Target, a glycoside hydrolase family 24 protein from Gigasporaceae (possibly one domain of it): MEPMSSDDALNKFRSKLQTYEQHVRYYVKKSLNNDQFDALVSFAYNVGEEGIKNLANVINTNGFSEVRSKMAEYNKITDKNGAKVISNGLANRRTFEADMFESKITTCPGVSKNCNGGCKK

Starting nanobody (VHH): QVQLVESGGGLVQAGGSLRLSCTASGRRFIPYFRAWFRQAPGKEREFLATVSADGTFTYYMDSVKGRFTISRDKGKNTVYLQMDSLKPEDTAVYYCTAFRLSRLSEFYWGQGTQVTVSS

The site is mostly helical. The nanobody covers hydrophobic target residues L10, F13 and L17, while CDR3 also meets acidic target D35 and D38. CDR2 reaches target Y45, R93 and F96, and CDR1 lies near target M100 and the loop around target I105.

Numbering is sequential along each chain, and residues belong to the nanobody unless marked as the target's. All structures here are predicted, and the binding changes are computed from them rather than measured.

## Mutant 1

R28N+S102Y is predicted to be damaging. Tyrosine stays against target N34 and F37 but loses serine's hydrogen bond to the former. The pose shifts, and N28 replaces R27 in bonding to the backbone of target I105. Either edit could be responsible, and the start remains the parent sequence.

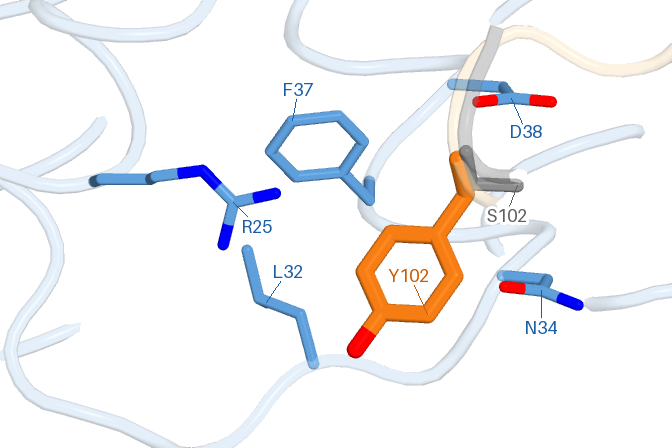
S102Y beside target R25, L32, N34, F37 and D38, with the old side chain gray, the new one orange and target residues blue. Dashes in these pictures mark polar contacts in a single prediction; the text counts only contacts that most of the models share.

## Mutant 2

L104F is expected to enhance affinity and enters the parent sequence. Leucine at this CDR3 position contacts only target R14, whereas phenylalanine also reaches target L10 and F13. The larger ring probably buries more of this hydrophobic helix face.

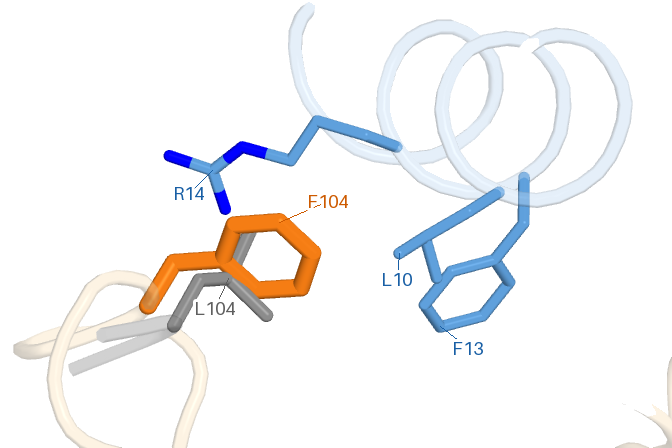
L104F with target L10, F13 and R14.

## Mutant 3

P31A+F33Y+T56S is expected to hurt. In CDR1, alanine only grazes target M100 and T106, where proline rests, and Y33 keeps target F13 but loses target L17. S56 preserves the hydrogen bond to target R93, though D54 loses its salt bridge there. Any of these losses could contribute.

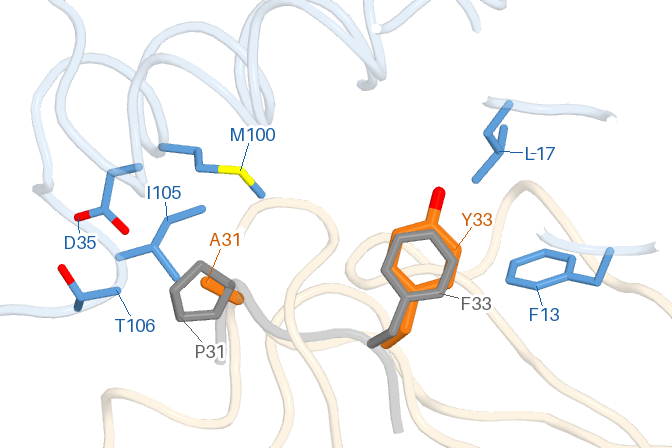
P31A+F33Y near target F13, L17, M100 and T106.

## Mutant 4

F57V+F99Y is predicted to be tolerated, with no clear gain, so it is not kept. Valine in CDR2 retains target F13 and Y45 but loses target L17, and Y99 in CDR3 only brushes target F13. Some packing here seems dispensable, unless the edits offset each other.

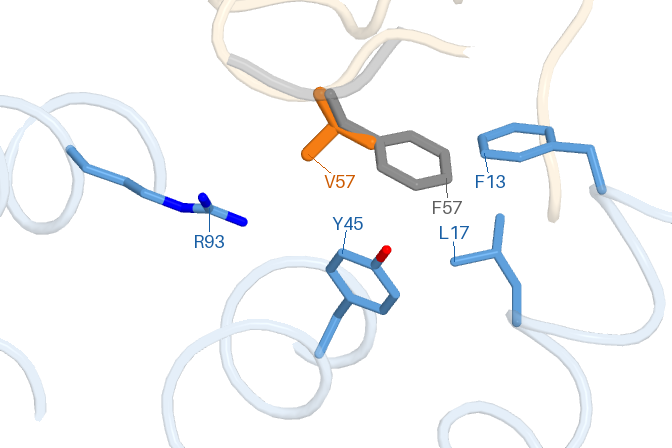
F57V with target F13, L17, Y45 and R93.

## Mutant 5

I30F+F33E+F57G is expected to reduce affinity sharply. The complex cannot be modelled reliably, so the new contacts are unknown. In the parent sequence, I30 meets target F96 and I105, while F33 and F57 cover target F13 and L17. Trading those two rings for a charge and a glycine plausibly dismantles the hydrophobic centre.

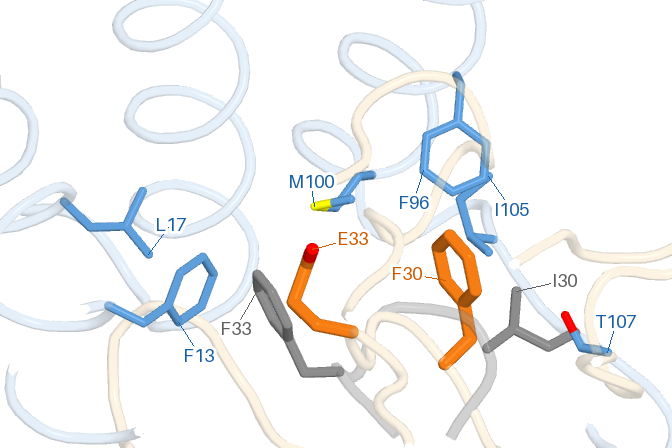
I30F+F33E near target F13, L17, F96 and I105.

## Mutant 6

A53P+F57I+L101I is predicted to be advantageous, and all three edits carry forward. Proline in CDR2 keeps target F96 and adds target M100. I101 in CDR3 keeps target L17 and V41 and adds target E21, while I57 retains only target Y45. The added packing may outweigh the losses, but no edit can be credited alone.

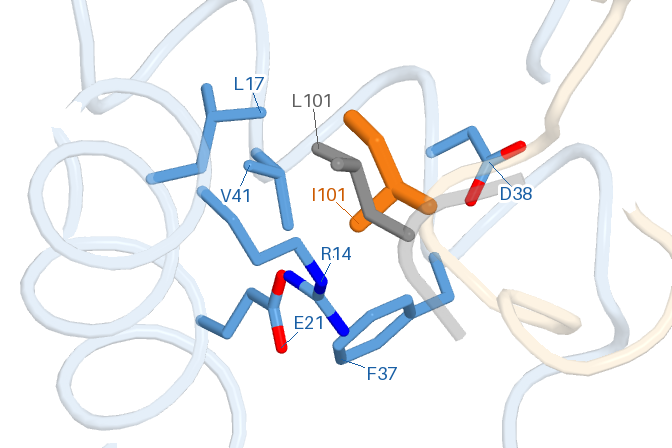
L101I among target L17, E21, D38 and V41.

## Mutant 7

S102T is expected to reduce affinity. Serine hydrogen-bonds to target D38 through both backbone and side chain. Threonine makes neither bond, resting against target N34 and F37, and neighbouring I101 loses target L17. The extra methyl group probably disturbs a closely fitted stretch of CDR3.

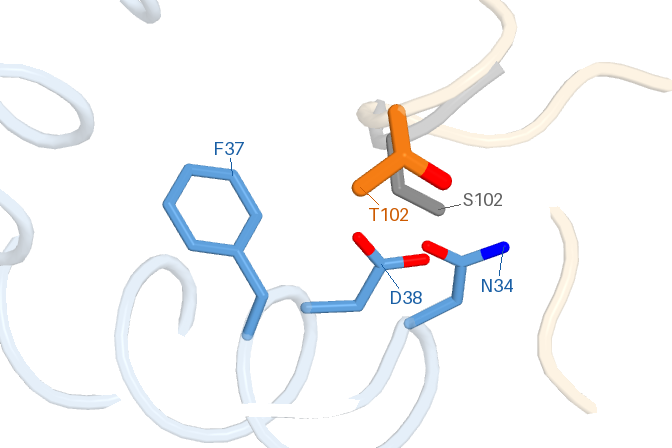
S102T with target N34, F37 and D38.

## Mutant 8

R28T+F107L is expected to leave affinity about the same, and the parent sequence stands. Neither residue at CDR1 position 28 engages the target steadily. In CDR3, leucine preserves the contact with target L10, which apparently does not require a ring.

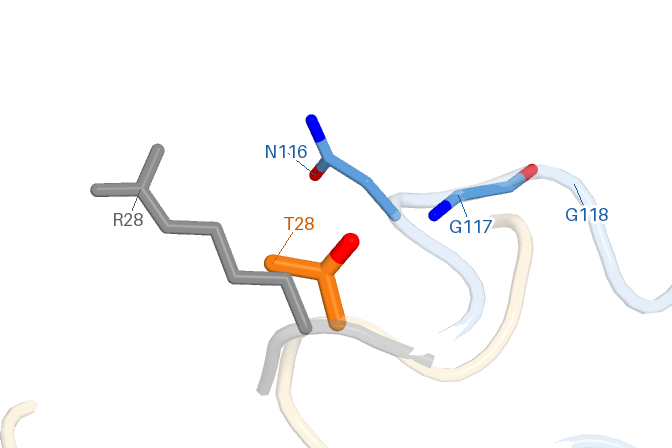
R28T with target N116, G117 and G118.

## Mutant 9

P31K+T56S is expected to help and becomes the parent sequence. Proline touches target I105 and T106, whereas lysine lies along target M100 and I105 and forms a salt bridge with target D35. S56 adds a hydrogen bond to target R93. Lysine's hydrocarbon stem and charged tip seem suited to this mixed surface, though either edit may contribute.

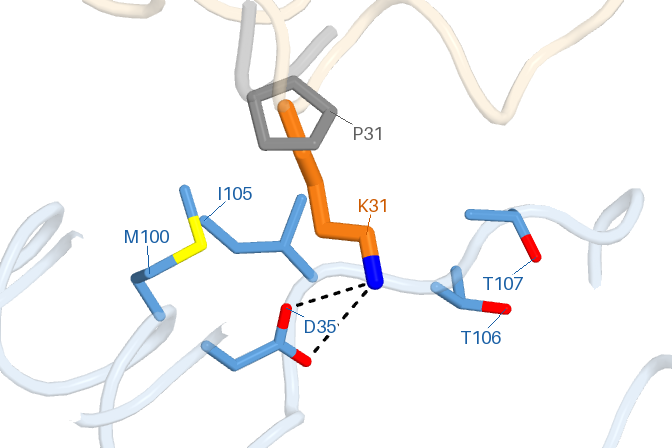
P31K near target D35, M100, I105 and T106.

## Mutant 10

K31L is predicted to be damaging. Leucine keeps target M100 and I105 and adds target T106, and several nearby contacts return, but the salt bridge to target D35 is gone. This single edit suggests that the charge pair is worth more than the extra packing.

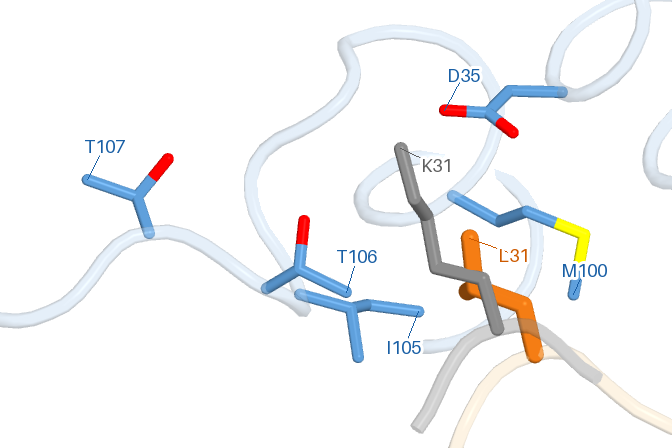
K31L near target D35, M100, I105 and T106.

## Mutant 11

I57V+F99L is expected to hurt badly. Valine still meets target Y45, but L99 leaves target F13 and only skims target L10, which framework F47 also loses. Since valine is tolerated alongside Y99 in mutant 4, losing the ring at 99 is the likelier cause, although the parent sequences differ.

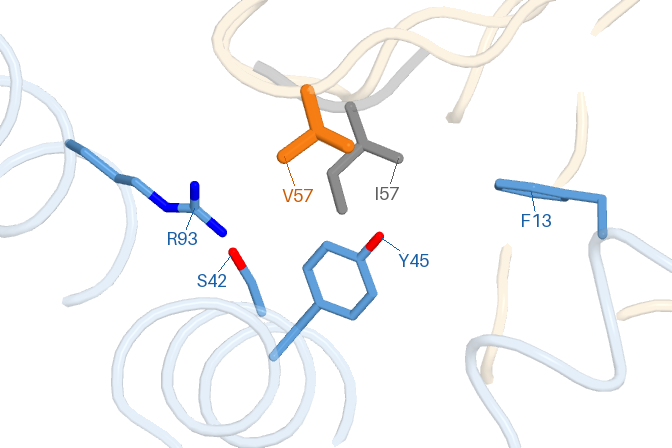
I57V with target F13, S42, Y45 and R93.

## Mutant 12

P53T+I57D+F104I is expected to reduce affinity. T53 keeps target F96, D57 gains a salt bridge to target R93, and the I104 backbone bonds to target R14. However, both position 104 and framework F37 lose target L10. The new polar contacts may not repay the lost hydrophobic cover.

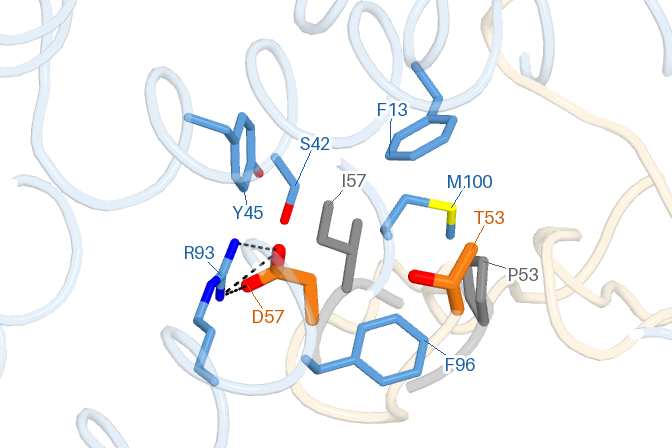
I57D+P53T near target Y45, R93, F96 and M100.

## Mutant 13

R28T+R103S is predicted to be tolerated but is not carried forward. Unlike the loosely placed arginine, T28 hydrogen-bonds to the backbone of target C108 and G110. CDR3 position 103 hardly reaches target N34 either way. The contacts do not explain why the new bonds bring no benefit.

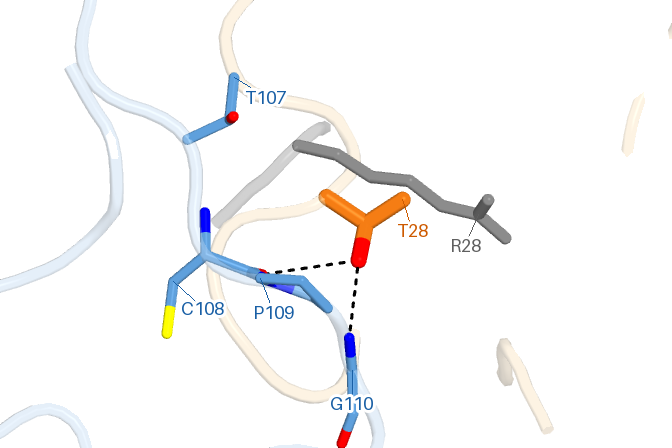
R28T beside target T107, C108, P109 and G110.

## Mutant 14

F33S+S56N+F99I is predicted to be severely damaging, and no trustworthy binding geometry emerges. In the parent sequence, F33 and F99 both lean on target F13, and S56 bonds to target R93. Removing two rings from the same target side chain is a plausible cause.

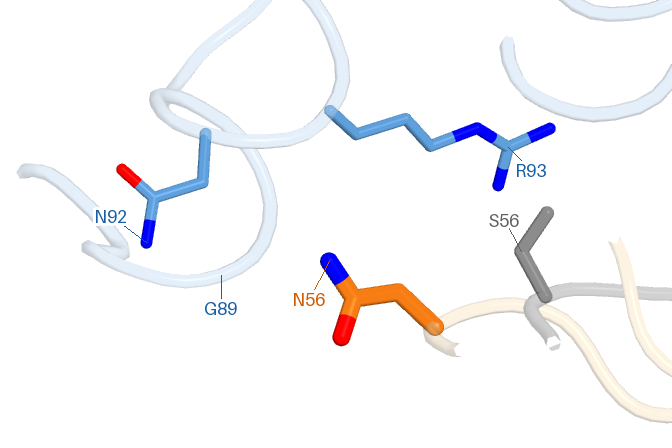
S56N with target G89, N92 and R93.

## Mutant 15

With R27H, affinity is expected to change little, so the parent sequence keeps arginine. Histidine holds target T107 and gives up target P109, while I30 regains target I105. This edge of CDR1 appears not to depend on arginine's length or charge.

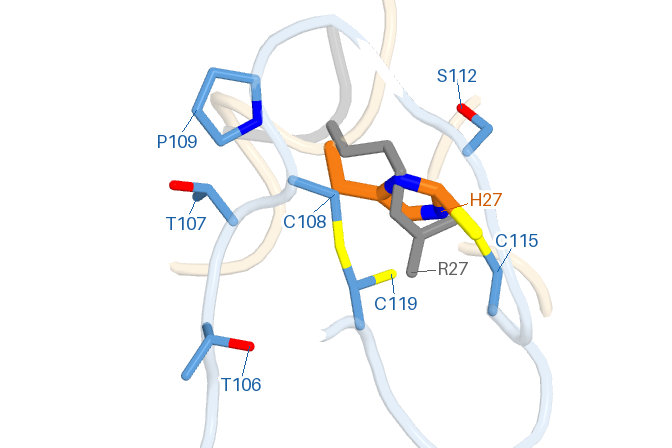
R27H near target T106, T107, P109 and C119.

## Mutant 16

K31G+T50D is expected to reduce affinity greatly, and the nanobody cannot be placed with confidence. Glycine removes the side chain that pairs with target D35. Aspartate puts a charge where T50 in CDR2 touches target F13, and burying it would probably be costly. The two effects cannot be separated.

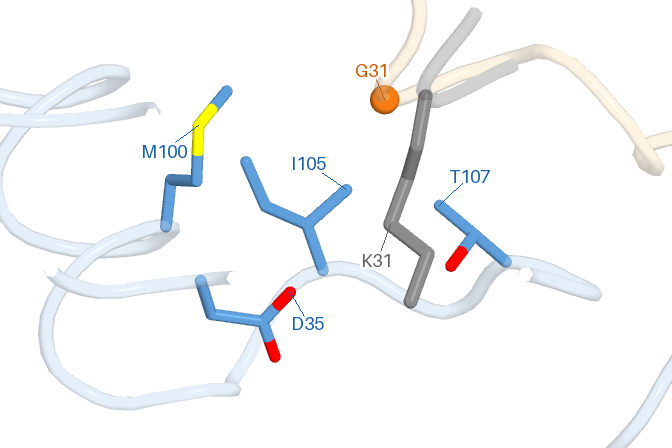
K31G with target D35, M100, I105 and T107.

## Mutant 17

I30L+S105G is predicted to be advantageous, and both edits join the parent sequence. Position 30 only grazes target F96 and I105 before and after, and CDR3 position 105 has no lasting contact, so direct contacts do not explain the gain. The loops may settle differently: R27 and K31 pick up target T106, and P53 regains target M100.

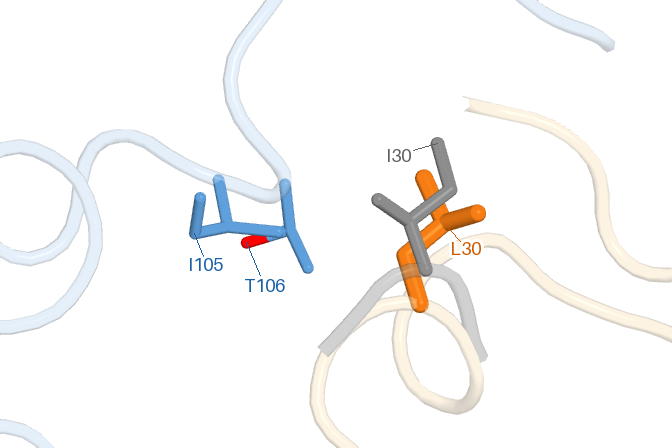
I30L beside target I105 and T106.

## Mutant 18

K31Q+F33T is expected to hurt considerably. Glutamine turns the salt bridge with target D35 into a hydrogen bond and loses target M100, while T33 no longer reaches target F13. Weakening the charge pair and the aromatic cluster together may explain the size of the drop.

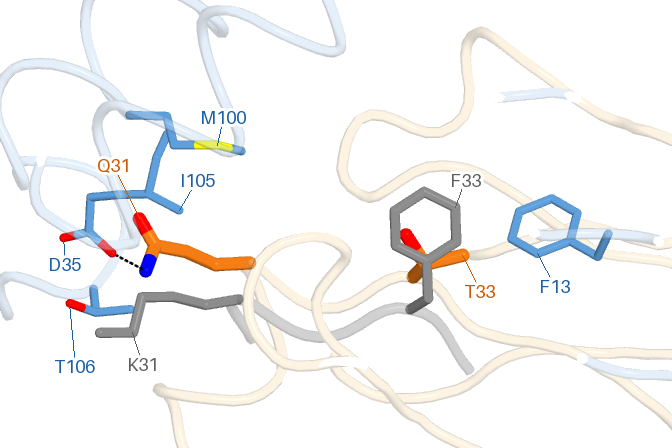
K31Q+F33T near target F13, D35, M100 and I105.

## Mutant 19

Y59T+F99L is predicted to be damaging. Threonine in CDR2 keeps target F13 but lacks tyrosine's contact with target K16, and L99 has no stable partner. As in mutant 11, leucine fails to replace the ring against target F13, though neither mutant tests it alone.

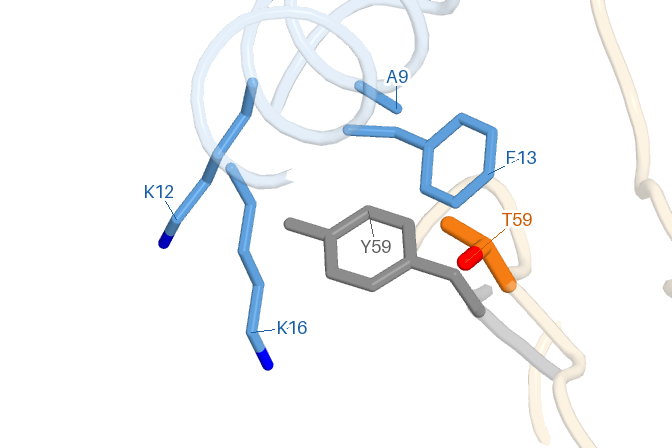
Y59T with target A9, K12, F13 and K16.

## What this target wants

The best design is mutant 17, which carries I30L+P31K+A53P+T56S+F57I+L101I+L104F+S105G and is predicted to bind far better than the start.

Final sequence: QVQLVESGGGLVQAGGSLRLSCTASGRRFLKYFRAWFRQAPGKEREFLATVSPDGSITYYMDSVKGRFTISRDKGKNTVYLQMDSLKPEDTAVYYCTAFRISRFGEFYWGQGTQVTVSS

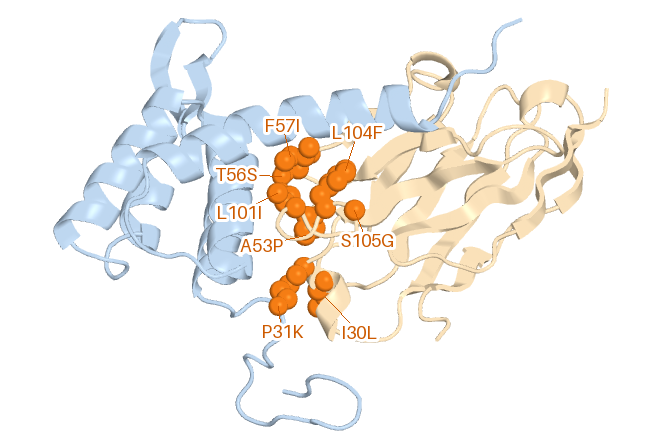
The final complex, with the target pale blue, the binder pale orange and side chains that differ from the start as orange spheres.

The predictions favor hydrophobic cover over target L10, F13 and L17, with aromatic residues at 33, 99 and 104, supported by framework F37 and F47 and by T50 and Y59. The evidence is cleanest for F104, since the edits at 33 and 99 always come with others. P53, I57 and I101 are favored as a set, against target F96, Y45 and V41 respectively.

At the acidic patch, the predictions favor lysine at 31 for target D35 and a small serine at 102 for target D38. R100 pairs with both acids and S56 bonds to target R93, although R100 is never varied and S56 never alone. Positions 27, 28, 103 and 107 accept the replacements tried.

The changes to avoid are small or charged residues facing target F13, loss of the ring at 99, loss of the positive charge at 31, and extra bulk at 102.